Binder substitutions at a site on the FMN reductase NtaB

A lone cysteine sits in the site examined here, on the bacterial FMN reductase (NADH) NtaB. It shares the surface with phenylalanines, several arginines, a lysine and a few aspartates.

Target sequence: MNAISKDMTRTFVPHRDDTRTLRDAFGRFATGVTVVTCDSTDGPVCITANSFSSLSLDPPLVMWAGDRNSRRFRYFQEARHFSVHVLSAEQAELCFGCSKDAFALQDIDHERCENGTPLLPDCLARFECEQHAYHDAGDHVIVIGKVLRASMADGDALTFYAGKLGQFAHQ

Starting binder, 80 residues: FFSFFDALTDAYDDVKDYLKKYGDEIGVGEEVAIEADKALIDYIGNKAMPFEIKHDGKRYQVTLKRDGDKAKAFIKRLPN

In silico complex, binder last:
């Protein structure tokens, strides 16, 4: 047995003046990538997020975390409905497009469900939600949605790990 | 970590806010810089990533670049 295996080589106390080390540690947890959409009086709104999680089967709940200081977050606070889109490996352009422009959907094909929420095609999974609850959590708000309708398709997942986009590969 | 996409989103939203307030003061070929969240430094690396936007009928090239230990968005007005 090699003596150097399995040691934790960096230990630190989180420090408000230097959050980079904690962000690096957070990045050791691989995630998928989502785009969250809602309608607004200013038009369709999108935001890219990788904080998505399933939460409950009964009732059917999902969550994501919005930055309370984001100029976009108020749209999701005001909206009664939103949709979460789990992105495929083919959708990196959509990932960055929605990061770059809250109103990118004006230039991207989409449909709307009956409540007006923008729905994106070709993702791996889509969760059409009504707002269920909000919980303050430091600099973010946990947004909980009750899933009204879900869709899914085959494909490979777009992943985010250690600050880089990738795709999932089976062993 | 979800702070990367928050930082990226904020950088582009800061650019749009800057252009709402000061865009008429940027002449064709001029470039200004605003600060971005330093969480972006690891993704920017040594590359510059230009992206064009339109605002109020004007074209701008926005480039996220590292400047020392800071991340910045450079905004250059393009000819129409």
């Amino acid at each position: 047995m090699n003596a150097i295996s399995k040691d934790m080589t960096r230990t630190f106390v989180p420090h408000r003046d230097d959050t980079r080390t904690l962000r690096d540690a957070f990045g050791r947890f691989a995630t998928g990538v989502t785009v969250v959409t809602c309608d607004s009086t200013d038009g369709p709104v999108c935001i890219t997020a990788n904080s998505f999680s399933s939460l409950s089967l009964d009732p059917p709940l999902v969550m994501w975390a919005g930055d309370r200081n984001s100029r976009r977050f108020r749209y999701f606070q005001e909206a009664r409905h939103f949709s979460v889109h789990v992105l495929s490996a083919e959708q990196a352009e959509l990932c960055f497009g929605c990061s770059k422009d809250a109103f990118a959907l004006q230039d991207i094909d989409h449909e709307r469900c009956e409540n007006g929420t923008p729905l994106l095609p070709d993702c791996l999974a889509r969760f059409e939600c009504e707002q269920h609850a909000y919980h303050d959590a430091g600099d973010h708000v946990i947004v909980i949605g009750k899933v009204l309708r879900a869709s899914m398709a085959d494909g490979d997942a777009l992943t985010f790990y250690a600050g880089k986009l990738g795709q999932f590969a089976h062993q | 970590f979800f702070s990367f996409f928050d930082a990226l989103t904020d950088a582009y939203d800061d650019v749009k806010d800057y252009l709402k307030k000061y865009g008429d003061e940027i002449g064709v070929g001029e470039e200004v810089a605003i600060e971005a969240d330093k969480a972006l430094i690891d993704y920017i690396g040594n590359k510059a990533m230009p992206f064009e936007i339109k605002h109020d009928g004007k074209r701008y090239q926005v480039t996220l670049k590292r400047d020392g230990d800071k991340a910045k968005a450079f905004i250059k007005r393009l000819p129409n």

Every complex described here is a computed model, and every binding outcome is a prediction drawn from it, not a measurement.

At the start, binder F5 in helix 1 rests against that cysteine, C95, and against target V33, T48, N50 and F160. Further along the helix, binder D13, D14 and D17 pair with target arginines, while helix 2 lies near target R23 and strand 2 near target K100. Each design makes substitutions in the best binder so far, called the reference, and is compared with it.

1. What happens when D10L replaces an acid in helix 1 with leucine? Prediction: binding is essentially unchanged. Binder D10 sits near the like charge of target D67, whereas leucine contacts target N69 and S70. Other contacts shift, and the salt bridge from binder D14 to target R71 disappears, so any relief from repulsion may be offset. The starting binder remains the reference.

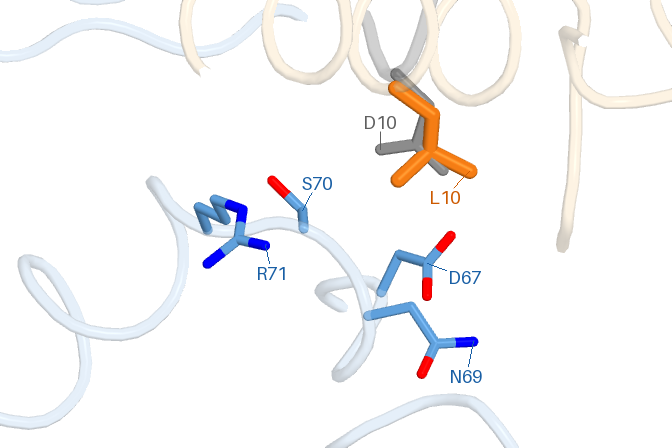
D10L is shown with the old side chain in gray, the new one in orange, and target D67, N69, S70 and R71 in blue. These views use one predicted model apiece and draw its polar contacts as dashes; the discussion ignores those that don't recur across predictions.

2. How does F5N+D37W fare, with one substitution in helix 1 and one in a loop? Prediction: a large loss. Binder F5 loses the ring that lies against target V33, C95 and F160, and D37 loses the charge that pairs with target R23. The new complex cannot be placed reliably. Asparagine probably suits that largely nonpolar patch poorly, but either substitution could contribute.

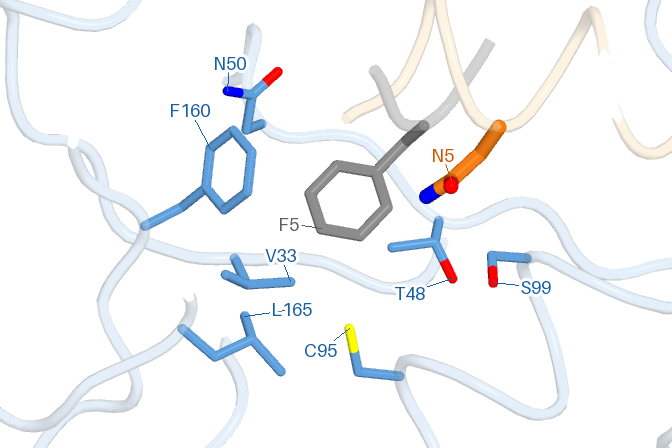
F5N is shown among target V33, T48, N50, C95 and F160.

3. What follows from L8Y+D10T, both in helix 1? Prediction: the design ranks lower. In the reference, binder L8 lies against target F96 and S99, and D10 is near target D67. Tyrosine may be too bulky for the space leucine occupies, though the modelled arrangement is too uncertain to show this or to exclude a role for threonine.

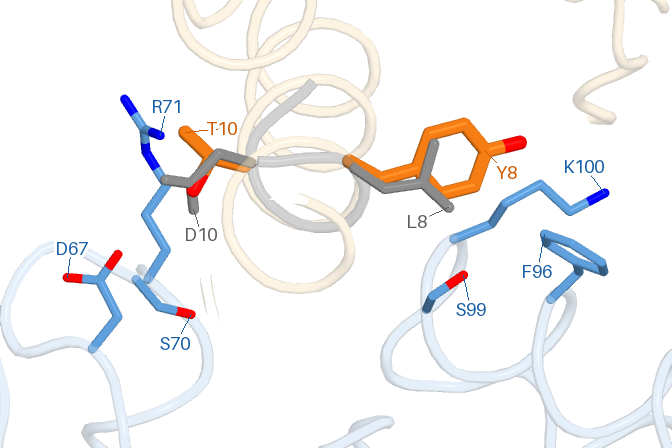
L8Y+D10T appears beside target D67, S70, F96 and S99.

4. And if neighbours in helix 1 change together, as in F5T+D6L? Prediction: binding is greatly reduced. Threonine is much smaller than binder F5, and leucine's side chain cannot make the hydrogen bond that D6 forms with target H140. No dependable pose emerges, so the loss of both interactions is only a plausible explanation.

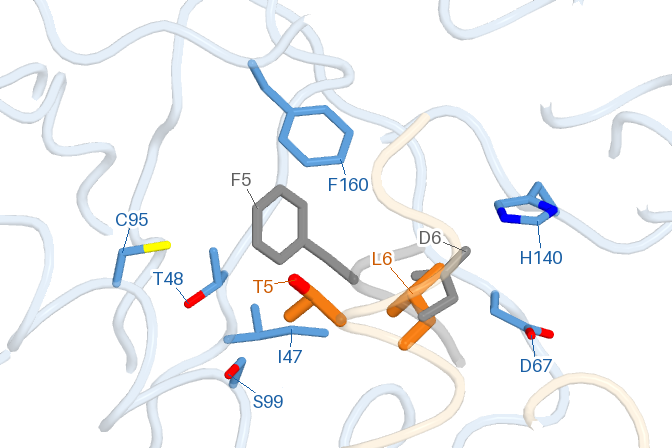
F5T+D6L is drawn with target T48, D67, C95, H140 and F160.

5. Where does F1Q+D17N rank? Prediction: below the reference. Binder F1, at the start of the chain, only grazes target F26, while D17 in helix 1 forms a salt bridge with target R71. Asparagine keeps roughly the shape of aspartate without its charge, which may matter, but the binder's placement is uncertain and the two effects cannot be separated.

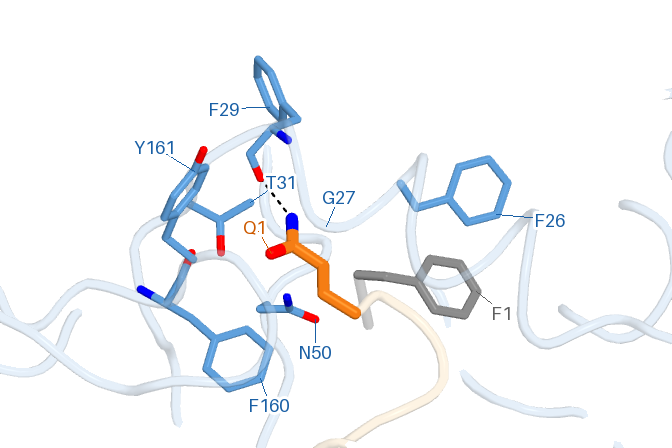
F1Q is seen near target F26, G27, F29 and T31.

6. What does F51W do in strand 2? Prediction: it leaves binding about the same. Phenylalanine and tryptophan both lean on target K100, whose long side chain offers some nonpolar surface. The larger ring finds no additional partner, and the substitution is not carried forward.

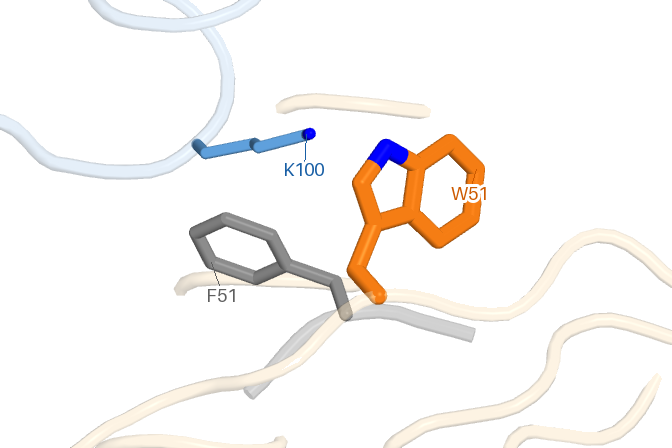
F51W is shown next to target K100.

7. Suppose a lysine enters the opening loop and another leaves helix 1: what does F2K+K16W bring? Prediction: a large gain. Binder F2 contacts target N50, whereas K2 forms a salt bridge with target D67 and a backbone hydrogen bond to target R23. W16 trades a salt bridge with target D101 for packing there and a hydrogen bond to the target K100 backbone. Binder F1 also gains a backbone hydrogen bond to target D139, and binder D42 engages target R20 and R23. A positive charge plausibly suits target D67, but neither substitution is tested alone. This design becomes the reference.

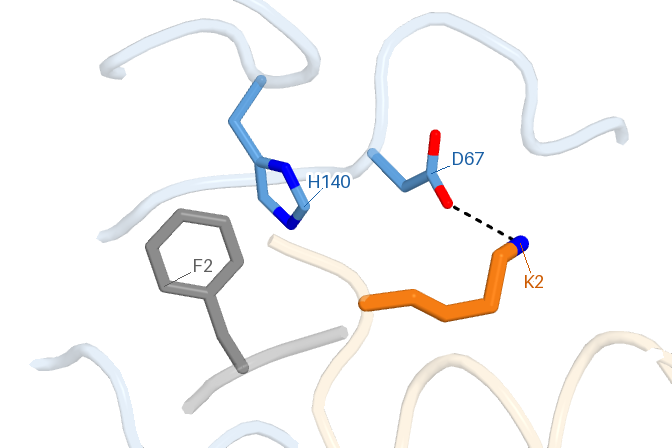
F2K is shown with target D67 and H140, the old binder laid onto the new pose.

8. What is the effect of D14Y in helix 1? Prediction: the design ranks far lower. Tyrosine still touches target R71 but cannot form aspartate's salt bridge, and binder L8 shifts from target F96 and S99 to K100. As the only substitution, it suggests that charge pairing here is worth much more than simple contact.

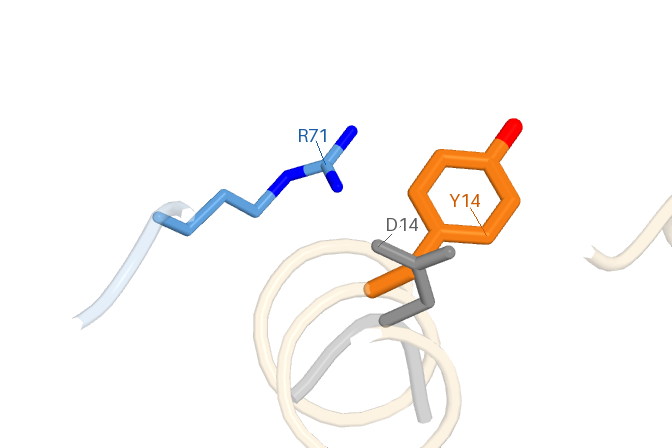
D14Y appears alongside target R71.

9. What about D13L, one residue earlier? Prediction: binding falls sharply. Binder D13 both rests against target R72 and forms a salt bridge with it. With leucine, the model settles on no trustworthy arrangement. The likely reason is that a nonpolar side chain leaves this arginine without its charged partner.

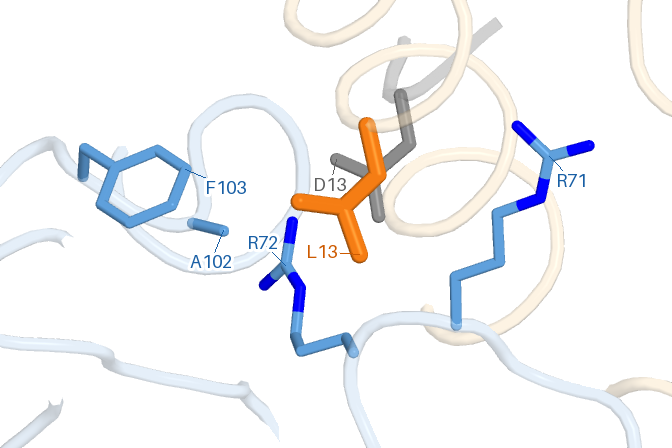
D13L is drawn with target R71, R72, A102 and F103.

10. How does F5M+D42L compare, with a substitution in each helix? Prediction: binding is reduced. Methionine keeps contact with target T48, C95 and F160 but misses V33 and N50. In helix 2, leucine gives up the salt bridges of binder D42 to target R20 and R23 and finds no lasting partner. Both thinner packing and lost charge pairing may contribute.

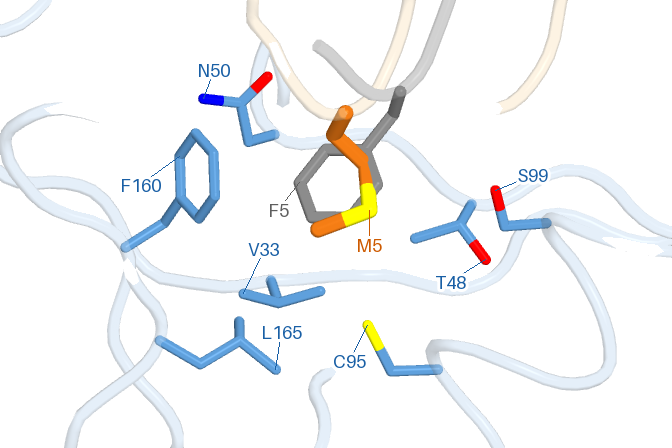
F5M is shown among target V33, T48, N50, C95 and F160.

11. What comes of Y12D+D17E in helix 1? Prediction: a large loss. Binder Y12 lies against target K100, and D17 pairs with target R71. Glutamate preserves the charge at position 17, so removing the ring at 12 is the more drastic change chemically. Without a reliable pose, however, the cause stays open.

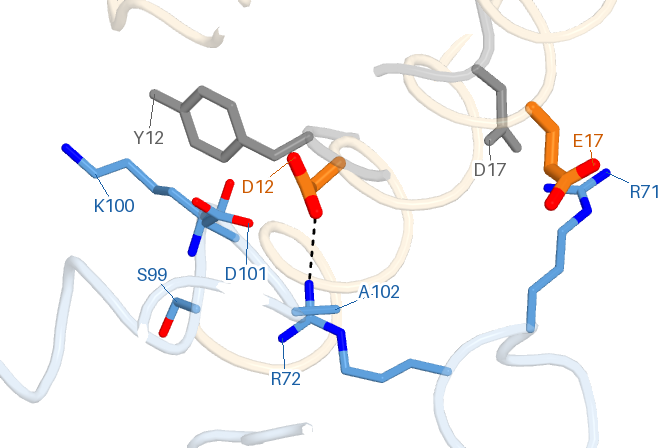
Y12D+D17E appears with target R71, R72, K100 and D101.

12. Where does W16H+A71V place, with changes in helix 1 and strand 4? Prediction: it ranks higher. Histidine keeps tryptophan's hydrogen bond to the target K100 backbone, though not its contact with target D101 in this model. Binder position 71 makes no consistent target contact before or after. Meanwhile binder F51 reaches target F96, and binder E52 and I53 engage target K100. Strand 2 may be settling closer, through either substitution. Both pass into the new reference.

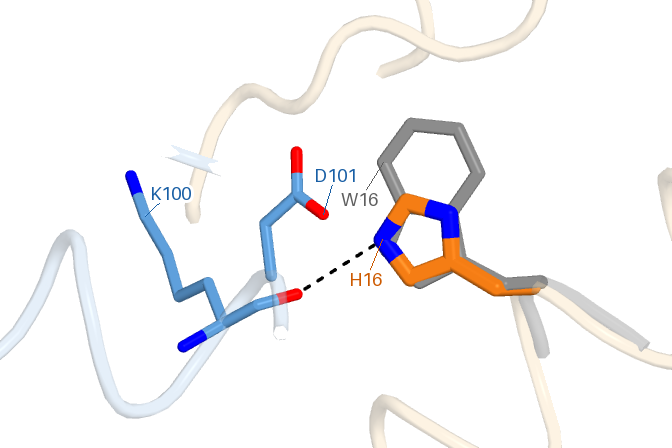
W16H is seen beside target K100 and D101.

13. What results from L8S+D42Q, in helices 1 and 2? Prediction: binding is strongly reduced. Serine hydrogen-bonds to target S99 but loses leucine's contact with target F96, which binder F4 also leaves. Glutamine hydrogen-bonds to target R23 in place of salt bridges to both R20 and R23. The new hydrogen bonds seem a poor exchange for nonpolar packing and paired charges.

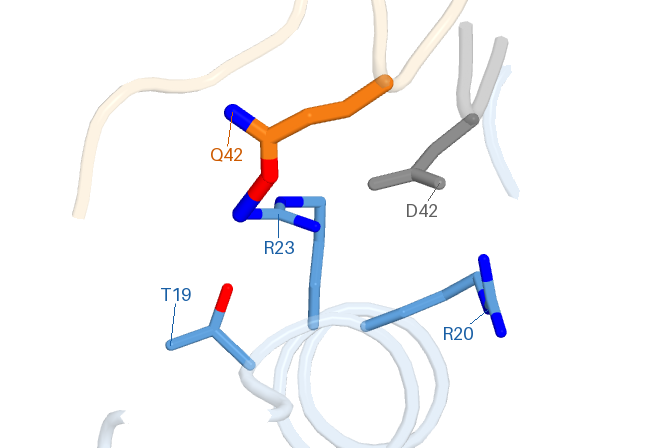
D42Q is shown with target T19, R20 and R23.

14. What difference does the added hydroxyl of F51Y make? Prediction: a loss. Tyrosine stays against target K100 but no longer reaches target F96, and binder E52 and I53 lose their contacts with that lysine. The hydroxyl may disturb how strand 2 sits. Bulk alone is an unlikely cause, since tryptophan is tolerated in the starting binder.

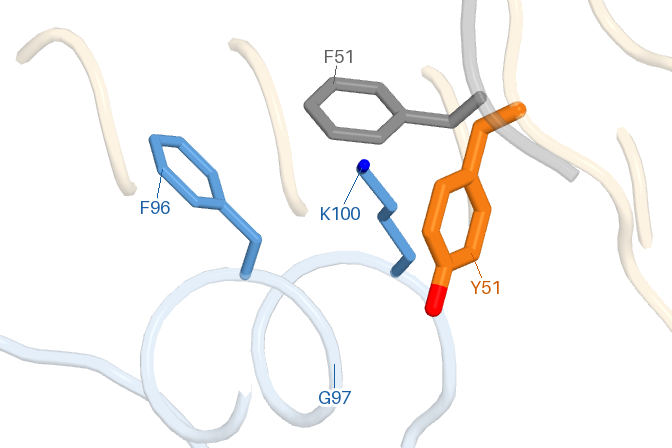
F51Y is drawn near target F96, G97 and K100.

15. How does helix 1 respond to L8F+D13T? Prediction: the design ranks far lower. Phenylalanine enlarges the side chain facing target F96 and S99, and threonine removes the charge paired with target R72. The new contacts cannot be read with confidence. The result agrees with D13L in suggesting a need for the acid, though crowding at binder position 8 may add to it.

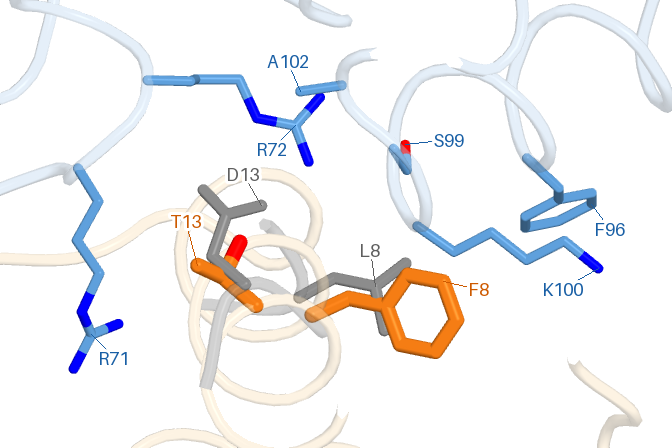
L8F+D13T appears among target R71, R72, F96 and S99.

16. What if F51G removes the strand 2 side chain altogether? Prediction: binding is improved. Glycine loses the ring's contact with target F96 and only brushes target K100, and binder E52 loses its backbone hydrogen bond to that lysine. In helix 2, binder D42 and Y43 gain contacts with target R23. The binder may be free to shift toward this arginine, but the local contacts do not explain the gain. This design becomes the reference.

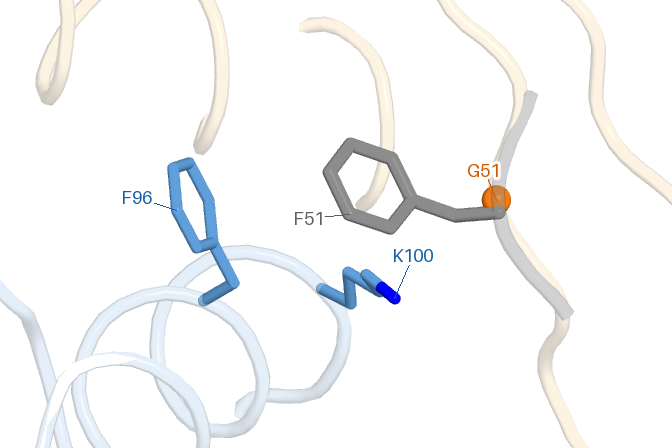
F51G is shown beside target F96 and K100.

17. What does D6Q+H16V do to helix 1's fit? Prediction: a large loss of binding. Glutamine rests against target D67 in place of aspartate's hydrogen bond to target H140. Valine loses histidine's hydrogen bond to the target K100 backbone, along with the contact it makes with target D101 in this reference. Losing polar attachments at two distant points on the helix probably matters, in unknown shares. The reference stands.

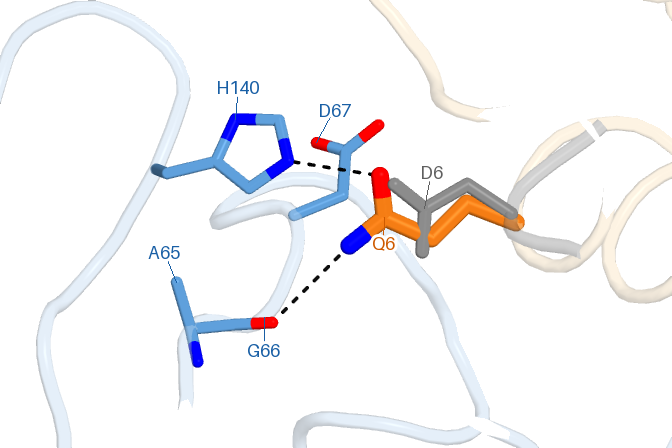
D6Q is drawn with target A65, G66, D67 and H140.

The best binder overall is design 16, which carries F2K+K16H+F51G+A71V relative to the start. It ranks far higher than the starting binder, and its interface is predicted with confidence.

Final sequence: FKSFFDALTDAYDDVHDYLKKYGDEIGVGEEVAIEADKALIDYIGNKAMPGEIKHDGKRYQVTLKRDGDKVKAFIKRLPN

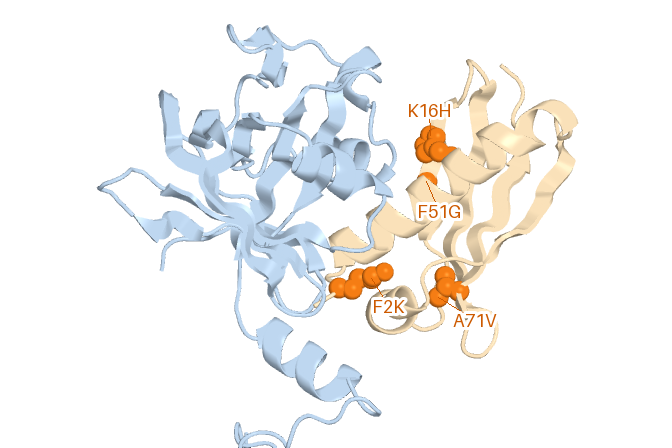
The whole final complex is shown with the target in pale blue, the binder in pale orange, and side chains that differ from the start as orange spheres.

What, then, does this target want from a binder? The predictions favor a helix that combines nonpolar packing with well-placed acids. Binder F5 covers the patch around target C95, L8 and F4 meet target F96, and Y12 lies against target K100. Binder D13 and D14 pair with target R72 and R71, and have the clearest support because each is replaced alone. The case for binder D17 at target R71, and D42 at target R20 and R23, rests on paired substitutions.

Around these, the favored designs offer lysine at binder position 2 to target D67, aspartate at 6 to target H140, and a hydrogen-bond donor at 16 to the target K100 backbone. Binder position 51 needs no ring, and glycine is preferred. The predictions argue against neutralizing the acids that face arginines and, less directly, against shrinking binder F5, removing the ring of Y12, or exchanging L8 for an aromatic or small polar side chain.